Researcher: The target is a DUF4304 domain-containing protein from Flavobacterium.

Target sequence: MKNITIKEYAQLQDASEYAILEFVKPANSFAGKSFTVNSMPFTNVKYCIRLIGNMNDWNTLCQLFTICFDIDDDAFWNARVKEYFQARQYIIQQFKNAVEIESKLFASQDKDAHLWKMAGSERLMPYNDLLPLINLGKMLGQYPQDLGRKPYVEIISLLAATKVQSEVEQDFLKLKK

Starting binder: SRRERERRIKKLRRKLNDAIEAIEEPRDRAGRARRRVPSGSEEAEQLAKIERFARAILKFLRRKREELRELE

Folding the sequences together gives this model.
């Protein structure tokens, strides 16, 4: 099969010869660049996690690649289709792993989810990624926007540590009773 | 029961050890990043606050780990 550009691939009426590329191994390389989730700005990671749910849309795919690899739209569309599939698999793998890690770290908070829906918590859903940054910002004396630009690993580790600190205090109270 | 209390203590000890190891990374990363920026800069001050915050949590966790040993 010919290694055409992503732009050419997106315009094909019959792309069936390329279907096997969905099974290629992930590769952290695209347009001469690489990335890791841990080094990305925290808010960019959270935004990309939202974008992952709609990877059958070319605008979404373009945003994912440009944000992750720090490239412009032209670099995305002019890149080659084989490189696209390898990097696409890497993006899926990385953000799926991040979601799994966050789920394990913050699993206990959904016990009252139905009560929150009854109280109208759905009106607050656009702010659910922002609330942890606001709380951390109060503790650090820093603006949430500044924290959101810091590396993901740094912020997520601080958030997890504060949750563990609270859980440890509760666990000790249970032991003393 | 005695056995249930021992299970809770063991689980809490593991949680404390894991958290201590986890918080050392952002402390160390903030320290390394601070050395790469001009001293006295706004960025250096923000990184120093993160480092101090991580160090305070680490001190808390280590103190609680020692307190847990006294309950065993």
């Amino acid at each position: 099969m010919k290694n055409i550009t992503i732009k050419e691939y997106a315009q094909l009426q019959d792309a069936s010869e390329y279907a096997i590329l969905e099974f290629v191994k992930p590769a952290n390389s695209f347009a001469g660049k690489s990335f890791t989730v841990n080094s990305m700005p925290f808010t960019n990671v959270k935004y990309c996690i939202r974008l992952i749910g709609n990877m059958n849309d070319w605008n979404t795919l373009c945003q994912l690649f440009t944000i992750c690899f720090d490239i412009d739209d032209d670099a995305f569309w002019n890149a080659r289709v084989k490189e696209y599939f390898q990097a696409r698999q890497y993006i899926i793998q990385q953000f799926k792993n991040a979601v799994e890690i966050e789920s394990k770290l913050f699993a206990s908070q959904d016990k009252d989810a139905h009560l929150w829906k009854m109280a109208g918590s759905e009106r607050l859903m656009p702010y659910n990624d922002l609330l942890p940054l606001i709380n951390l910002g109060k503790m650090l004396g820093q603006y949430p926007q500044d924290l959101g630009r810091k590396p993901y690993v740094e912020i997520i580790s601080l958030l997890a540590a504060t949750k563990v600190q609270s859980e440890v205090e509760q666990d000790f109270l249970k032991l003393k009773k | 029961s005695r056995r249930e209390r021992e299970r809770r203590i063991k689980k809490l000890r593991r949680k404390l050890n894991d958290a201590i190891e986890a918080i050392e990374e952002p402390r160390d990363r903030a320290g390394r990043a601070r050395r790469r920026v001009p001293s006295g800069s706004e960025e250096a001050e923000q990184l120093a606050k993160i480092e101090r915050f991580a160090r305070a949590i680490l001190k808390f966790l280590r103190r609680k780990r020692e307190e847990l040993r006294e309950l065993e």

Modeller: Every structure and outcome here is a computed prediction, and none is measured in an assay.

Researcher: Does P26R/K64Y in the binder improve binding, or is it a liability?

Modeller: It's a predicted liability. In the parent sequence, P26 on helix 1 rests against the target's S157, and K64 on helix 2 lies along the target's V168 and F172. With both replaced, the binder has no reliable placement. The bulkier side chains may fit poorly, but neither can be blamed alone.

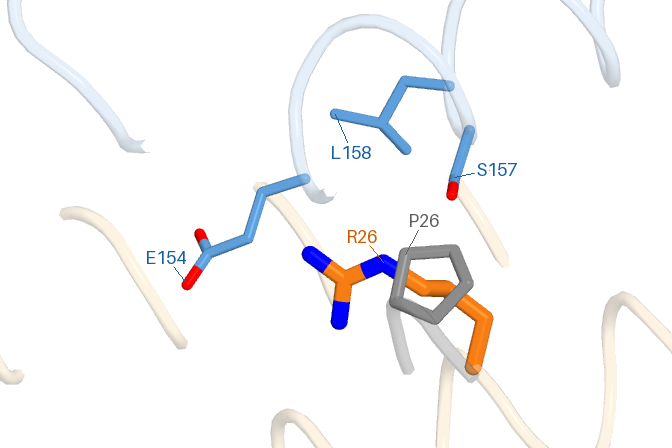
P26R near target E154, S157 and L158, with the old side chain gray, the new one orange and target residues blue. The close-ups each come from a single predicted structure, whose polar contacts are dashed; the text goes by what most predictions agree on, which may be fewer bonds.

Researcher: How's binding affected by Q46H/F60A?

Modeller: Negatively, in the prediction. On helix 2, the binder's Q46 hydrogen-bonds to target Q142 and K150, while its F60 covers target Q165, V168 and E169. The variant's position on the target is uncertain. Losing the broad aromatic ring is a plausible cause, though the histidine may contribute.

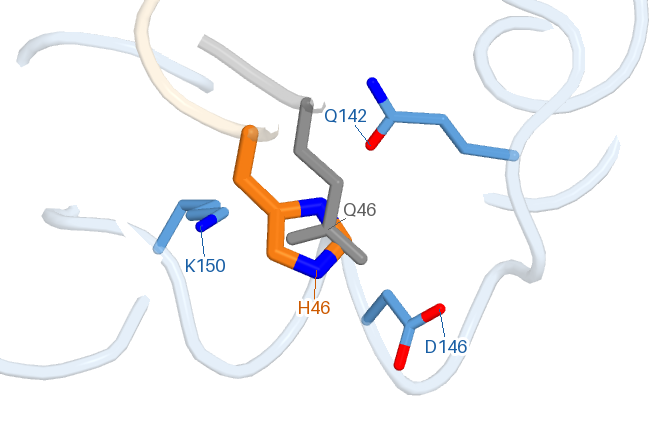
Q46H with target Q142, D146 and K150.

Researcher: Is the L47Y variant worth synthesizing if my goal is tighter binding?

Modeller: Yes, likely worth it: predicted binding is far better, and this becomes the parent sequence. Leucine and tyrosine at this helix 2 position both only graze target K150 and E154. Elsewhere, binder R29 gains contact with target E154, and binder I23 eases off target A161. These small shifts don't explain so large a gain.

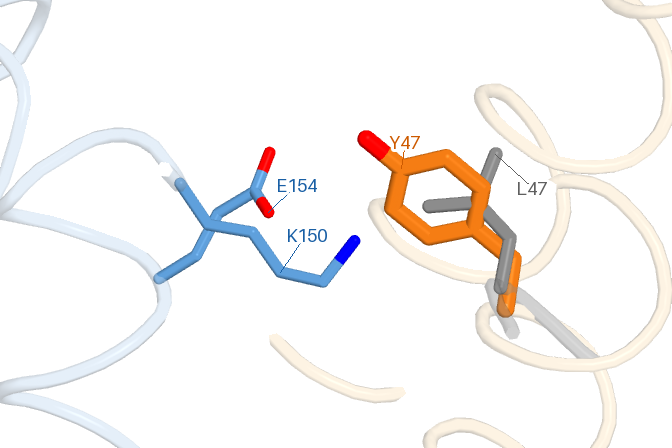
L47Y beside target K150 and E154.

Researcher: Does R8Q help binding or hurt it?

Modeller: Neither; it's predicted to be neutral and isn't kept. R8, on the binder's helix 1, only brushes target K174 and L175, and glutamine just brushes L175. There seems little to lose at this edge of the interface.

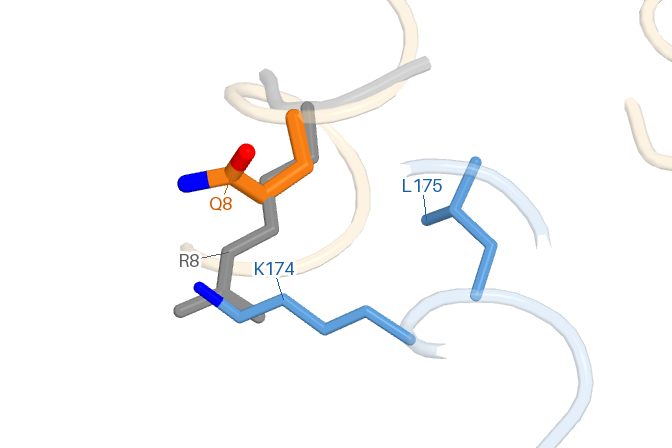
R8Q beside target K174 and L175.

Researcher: What does L12A/R29F do to binding?

Modeller: It's predicted to weaken it greatly. On helix 1, binder L12 sits against target D171 and F172, and binder R29 against target V153 and E154. The variant can't be placed with confidence. Alanine probably leaves a gap, and phenylalanine removes a positive charge beside a glutamate, but their effects aren't separated.

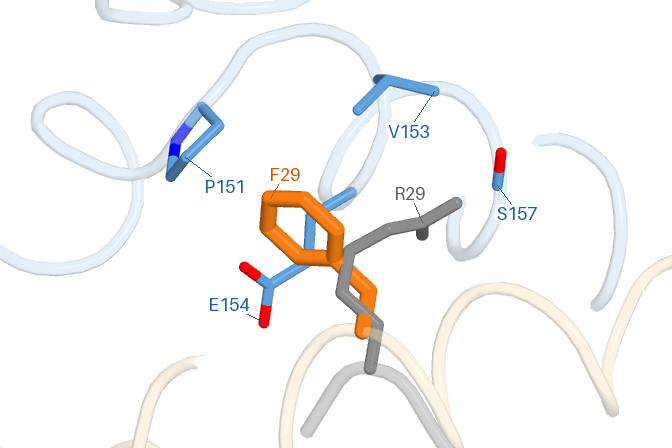
R29F with target P151, V153, E154 and S157.

Researcher: Is R29K/I57V worth making for tighter binding?

Modeller: No, it's expected to bind far worse. Lysine barely reaches target V153 and E154, which arginine lies against, and valine on helix 2 loses most of isoleucine's contact with target A161. Binder I23 regains A161, but binder I50 loses target L140. Both mutations preserve chemical character while shortening the side chain, which suggests that reach matters at one or both sites.

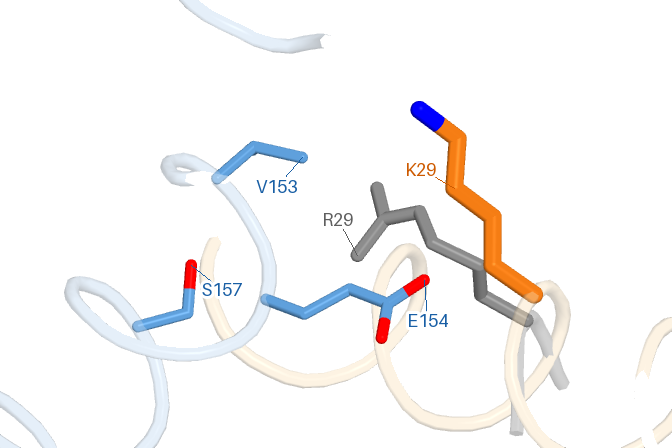
R29K with target V153, E154 and S157.

Researcher: Is I23Y/I50W an improvement or a liability?

Modeller: A large predicted liability. On helix 1, binder Y23 adds packing and backbone hydrogen bonds with target A160 and A161. On helix 2, binder I50 nestles among target L140, K150 and L158, whereas tryptophan keeps only L158 and adds E154. Either ring may be too bulky for its site, so new hydrogen bonds needn't mean a better design.

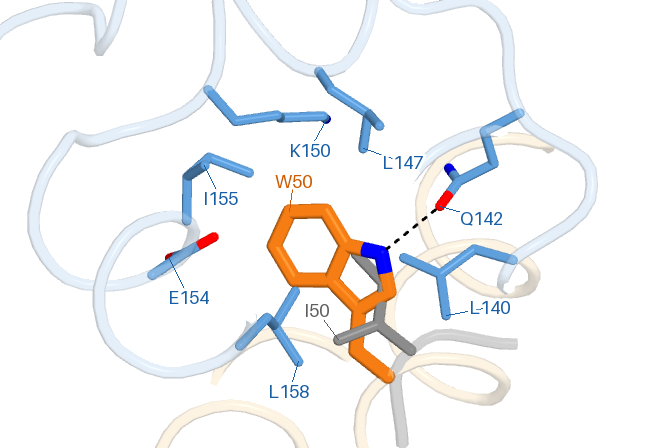
I50W among target residues including L140, K150, E154 and L158.

Researcher: How's binding affected by V37A/L71Y?

Modeller: Positively, by prediction, and both mutations join the parent sequence. Binder position 37 is in the loop and makes no lasting target contact either way. At the end of helix 2, L71 touches only target F172, while tyrosine extends to L175 and K176 too. Binder Y47 also gains packing and a hydrogen bond with target E154. The wider coverage by Y71 is a plausible reason, though it isn't isolated from V37A.

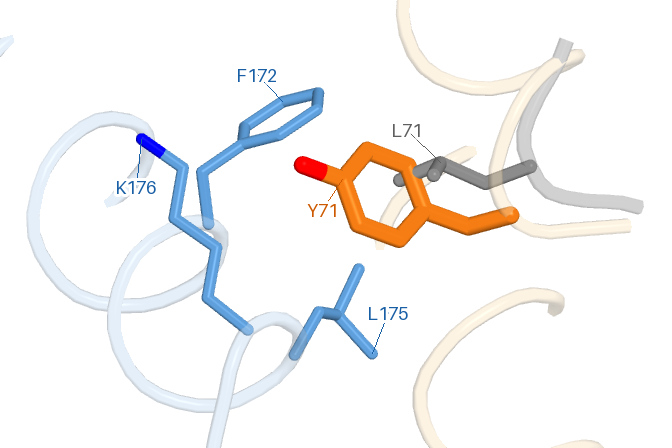
L71Y with target F172, L175 and K176.

Researcher: Would F60L/L68Y be worth synthesizing for higher affinity?

Modeller: No, modelled binding is far worse. On helix 2, binder F60 spans target Q165, V168 and E169, and binder L68 leans on target F172. No dependable bound arrangement emerges for the variant. As with Q46H/F60A, removing the ring accompanies a loss, but again a second mutation clouds the cause.

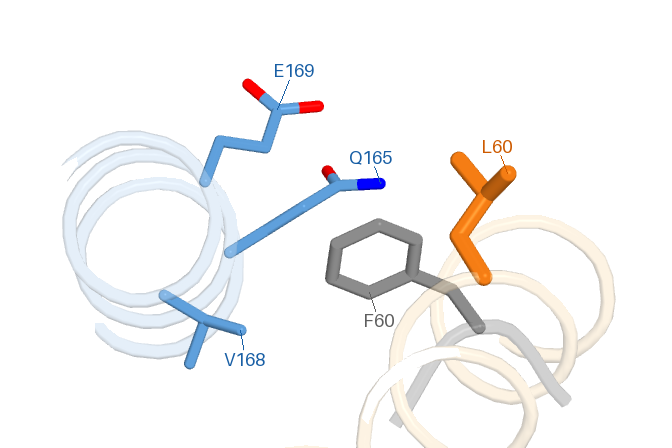
F60L, laid onto the parent's pose, with target Q165, V168 and E169.

Researcher: Does K15R improve binding, or is it a liability?

Modeller: It's a liability in the prediction. K15, on the binder's helix 1, forms salt bridges with target E167 and D171, and arginine keeps only the one to D171. The charge is unchanged, so lysine's compact tip probably fits better between the carboxylates.

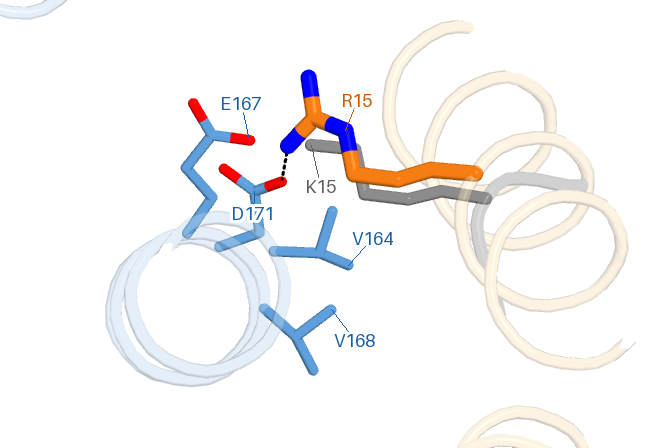
K15R with target V164, E167, V168 and D171.

Researcher: How does binding respond to F53T?

Modeller: Predicted binding falls sharply. F53, on the binder's helix 2, fills a mostly hydrophobic patch of target L136, M139, L140, L158 and T162. Small, polar threonine reaches only L140. Binder K15 picks up target V164, but binder R5 and Y47 lose their hydrogen bonds to target L175 and E154, respectively. The ring seems to anchor the wider interface.

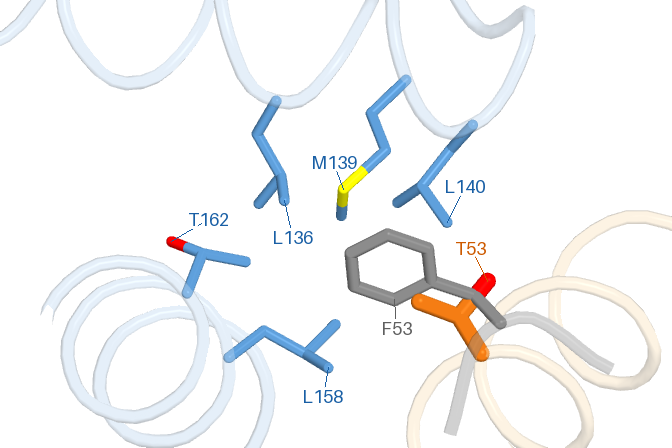
F53T with target L136, M139, L140, L158 and T162.

Researcher: Is I50V worth making if I want tighter binding?

Modeller: No, it's predicted to bind worse. Valine, one carbon smaller, keeps target L140 and L158 but loses K150, and binder Y47 loses its hold on target E154. Isoleucine's extra length may help seat this stretch of helix 2.

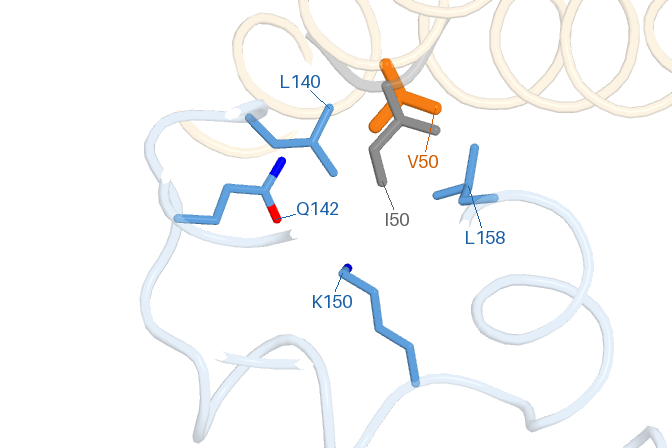
I50V with target L140, Q142, K150 and L158.

Researcher: Does A33K/A54Y strengthen binding or weaken it?

Modeller: It strengthens predicted binding, and both mutations enter the parent sequence. Neither alanine has a steady contact with the target. On helix 1, K33 now forms a salt bridge with target E154. On helix 2, Y54 lies across target S157, L158 and A161 and hydrogen-bonds to the L158 backbone. Binder K49 gains a hydrogen bond to the backbone of target G141, while binder R29, I50 and F53 each shed some packing. The new contacts apparently outweigh those losses, though each mutation's share is unknown.

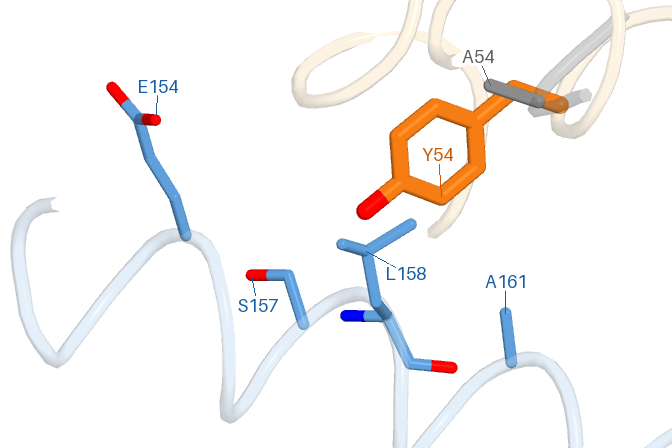
A54Y with target E154, S157, L158 and A161.

Researcher: How's binding affected by E42R?

Modeller: It isn't, really, as modelled, so the parent sequence stays. On the binder's helix 2, E42 sits near the similarly negative target D146, and arginine turns that into a salt bridge. The contacts alone would suggest a gain; perhaps water screens these charges.

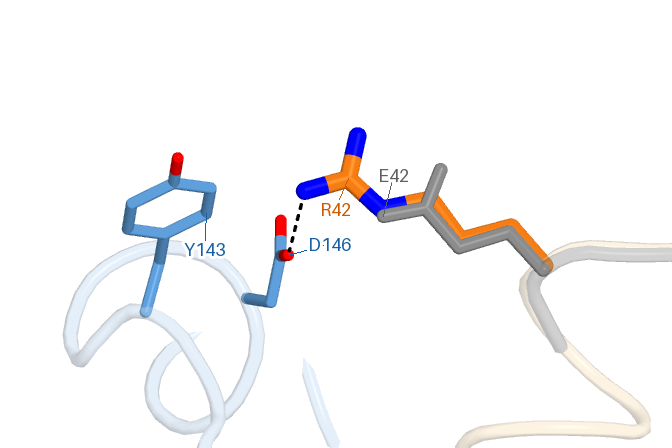
E42R with target Y143 and D146.

Researcher: Is Q46E worth synthesizing for tighter binding?

Modeller: Probably not; predicted binding looks unchanged, and it isn't carried forward. Glutamate keeps the packing and backbone hydrogen bond with target Q142. It trades glutamine's hydrogen bonds to target D146 and K150 for a salt bridge with K150 and a like charge beside D146. Attraction and repulsion may cancel.

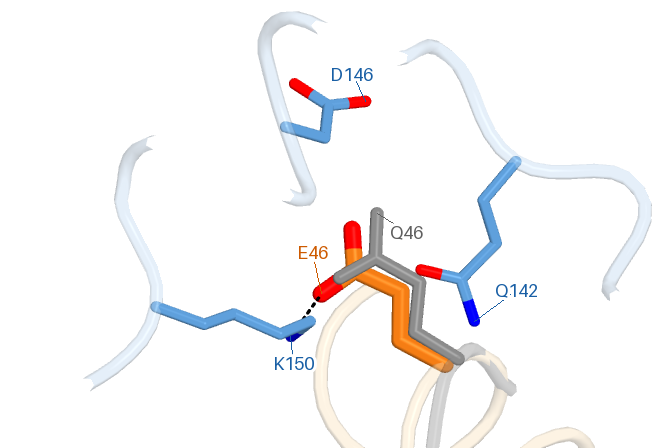
Q46E with target Q142, D146 and K150.

Researcher: Does K49F/I50V improve binding, or is it a liability?

Modeller: It's a computed liability. On helix 2, phenylalanine can't replace lysine's hydrogen bond to the backbone of target G141, and it only skims target L140 and Q142. Valine again loses target K150. Since I50V alone is unfavorable in the previous parent, K49F's own cost is unclear.

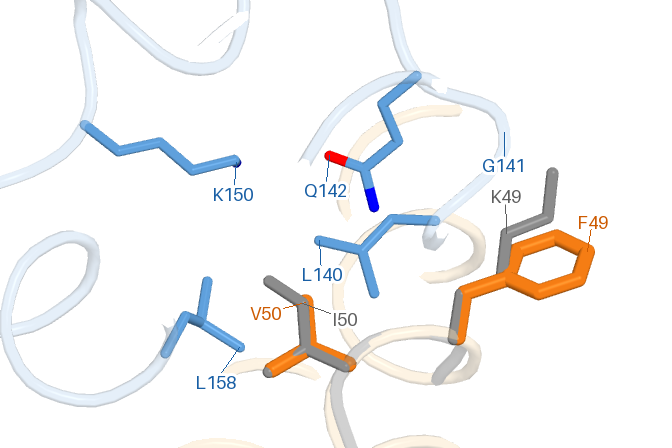
K49F/I50V with target L140, G141, Q142, K150 and L158.

Researcher: What does L68Y alone do to binding?

Modeller: It lowers predicted binding. Binder L68 presses against target F172, whereas tyrosine hardly meets F172 or L175. Binder L61 gains target V168, but binder Y71 loses L175, so the added ring may crowd its neighbor. The drop is smaller than with F60L/L68Y, hinting that F60L has its own cost, although the parents differ.

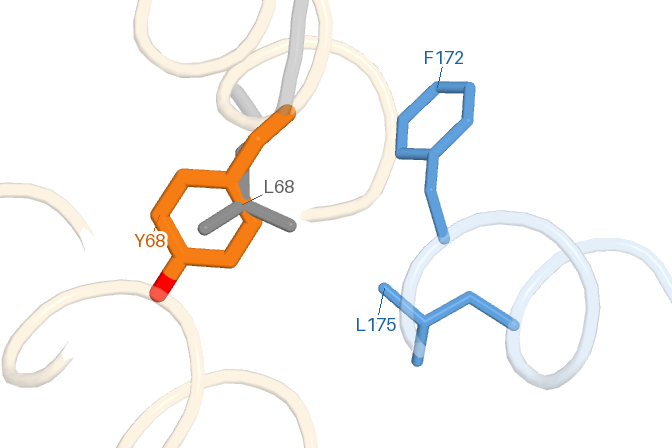
L68Y with target F172 and L175.

Researcher: Which design is best overall?

Modeller: The one carrying A33K/V37A/L47Y/A54Y/L71Y. It's predicted to bind far better than the start, with a confidently modelled interface.

Final sequence: SRRERERRIKKLRRKLNDAIEAIEEPRDRAGRKRRRAPSGSEEAEQYAKIERFYRAILKFLRRKREELREYE

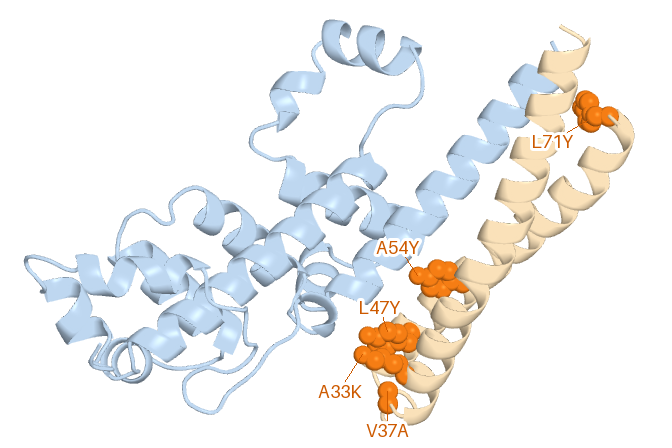
The final complex, with the target pale blue, the binder pale orange and side chains that differ from the start as orange spheres.

Researcher: What does this target want from a binder?

Modeller: The predictions favor a closely fitted hydrophobic face on helix 2. F53 fills the patch around target L140 and L158, with isoleucine beside it at 50, and F60 probably matters over target V168. Around target F172, they favor leucine at binder position 68, and perhaps at 12. Tyrosine is favored at 47, and also at 54 and 71, though the evidence for those two comes from paired mutations.

On helix 1, they favor positive side chains that reach the target's acids: lysine at 15 for E167 and D171, and probably R29 and K33 for E154. The charge changes at binder positions 8, 42 and 46 make little difference.

They argue against shrinking side chains that already fit, as at 50 and 53, or swapping a snug leucine for a ring, as at 68. Added bulk seems to pay where it reaches uncovered target surface and leaves the main anchors seated.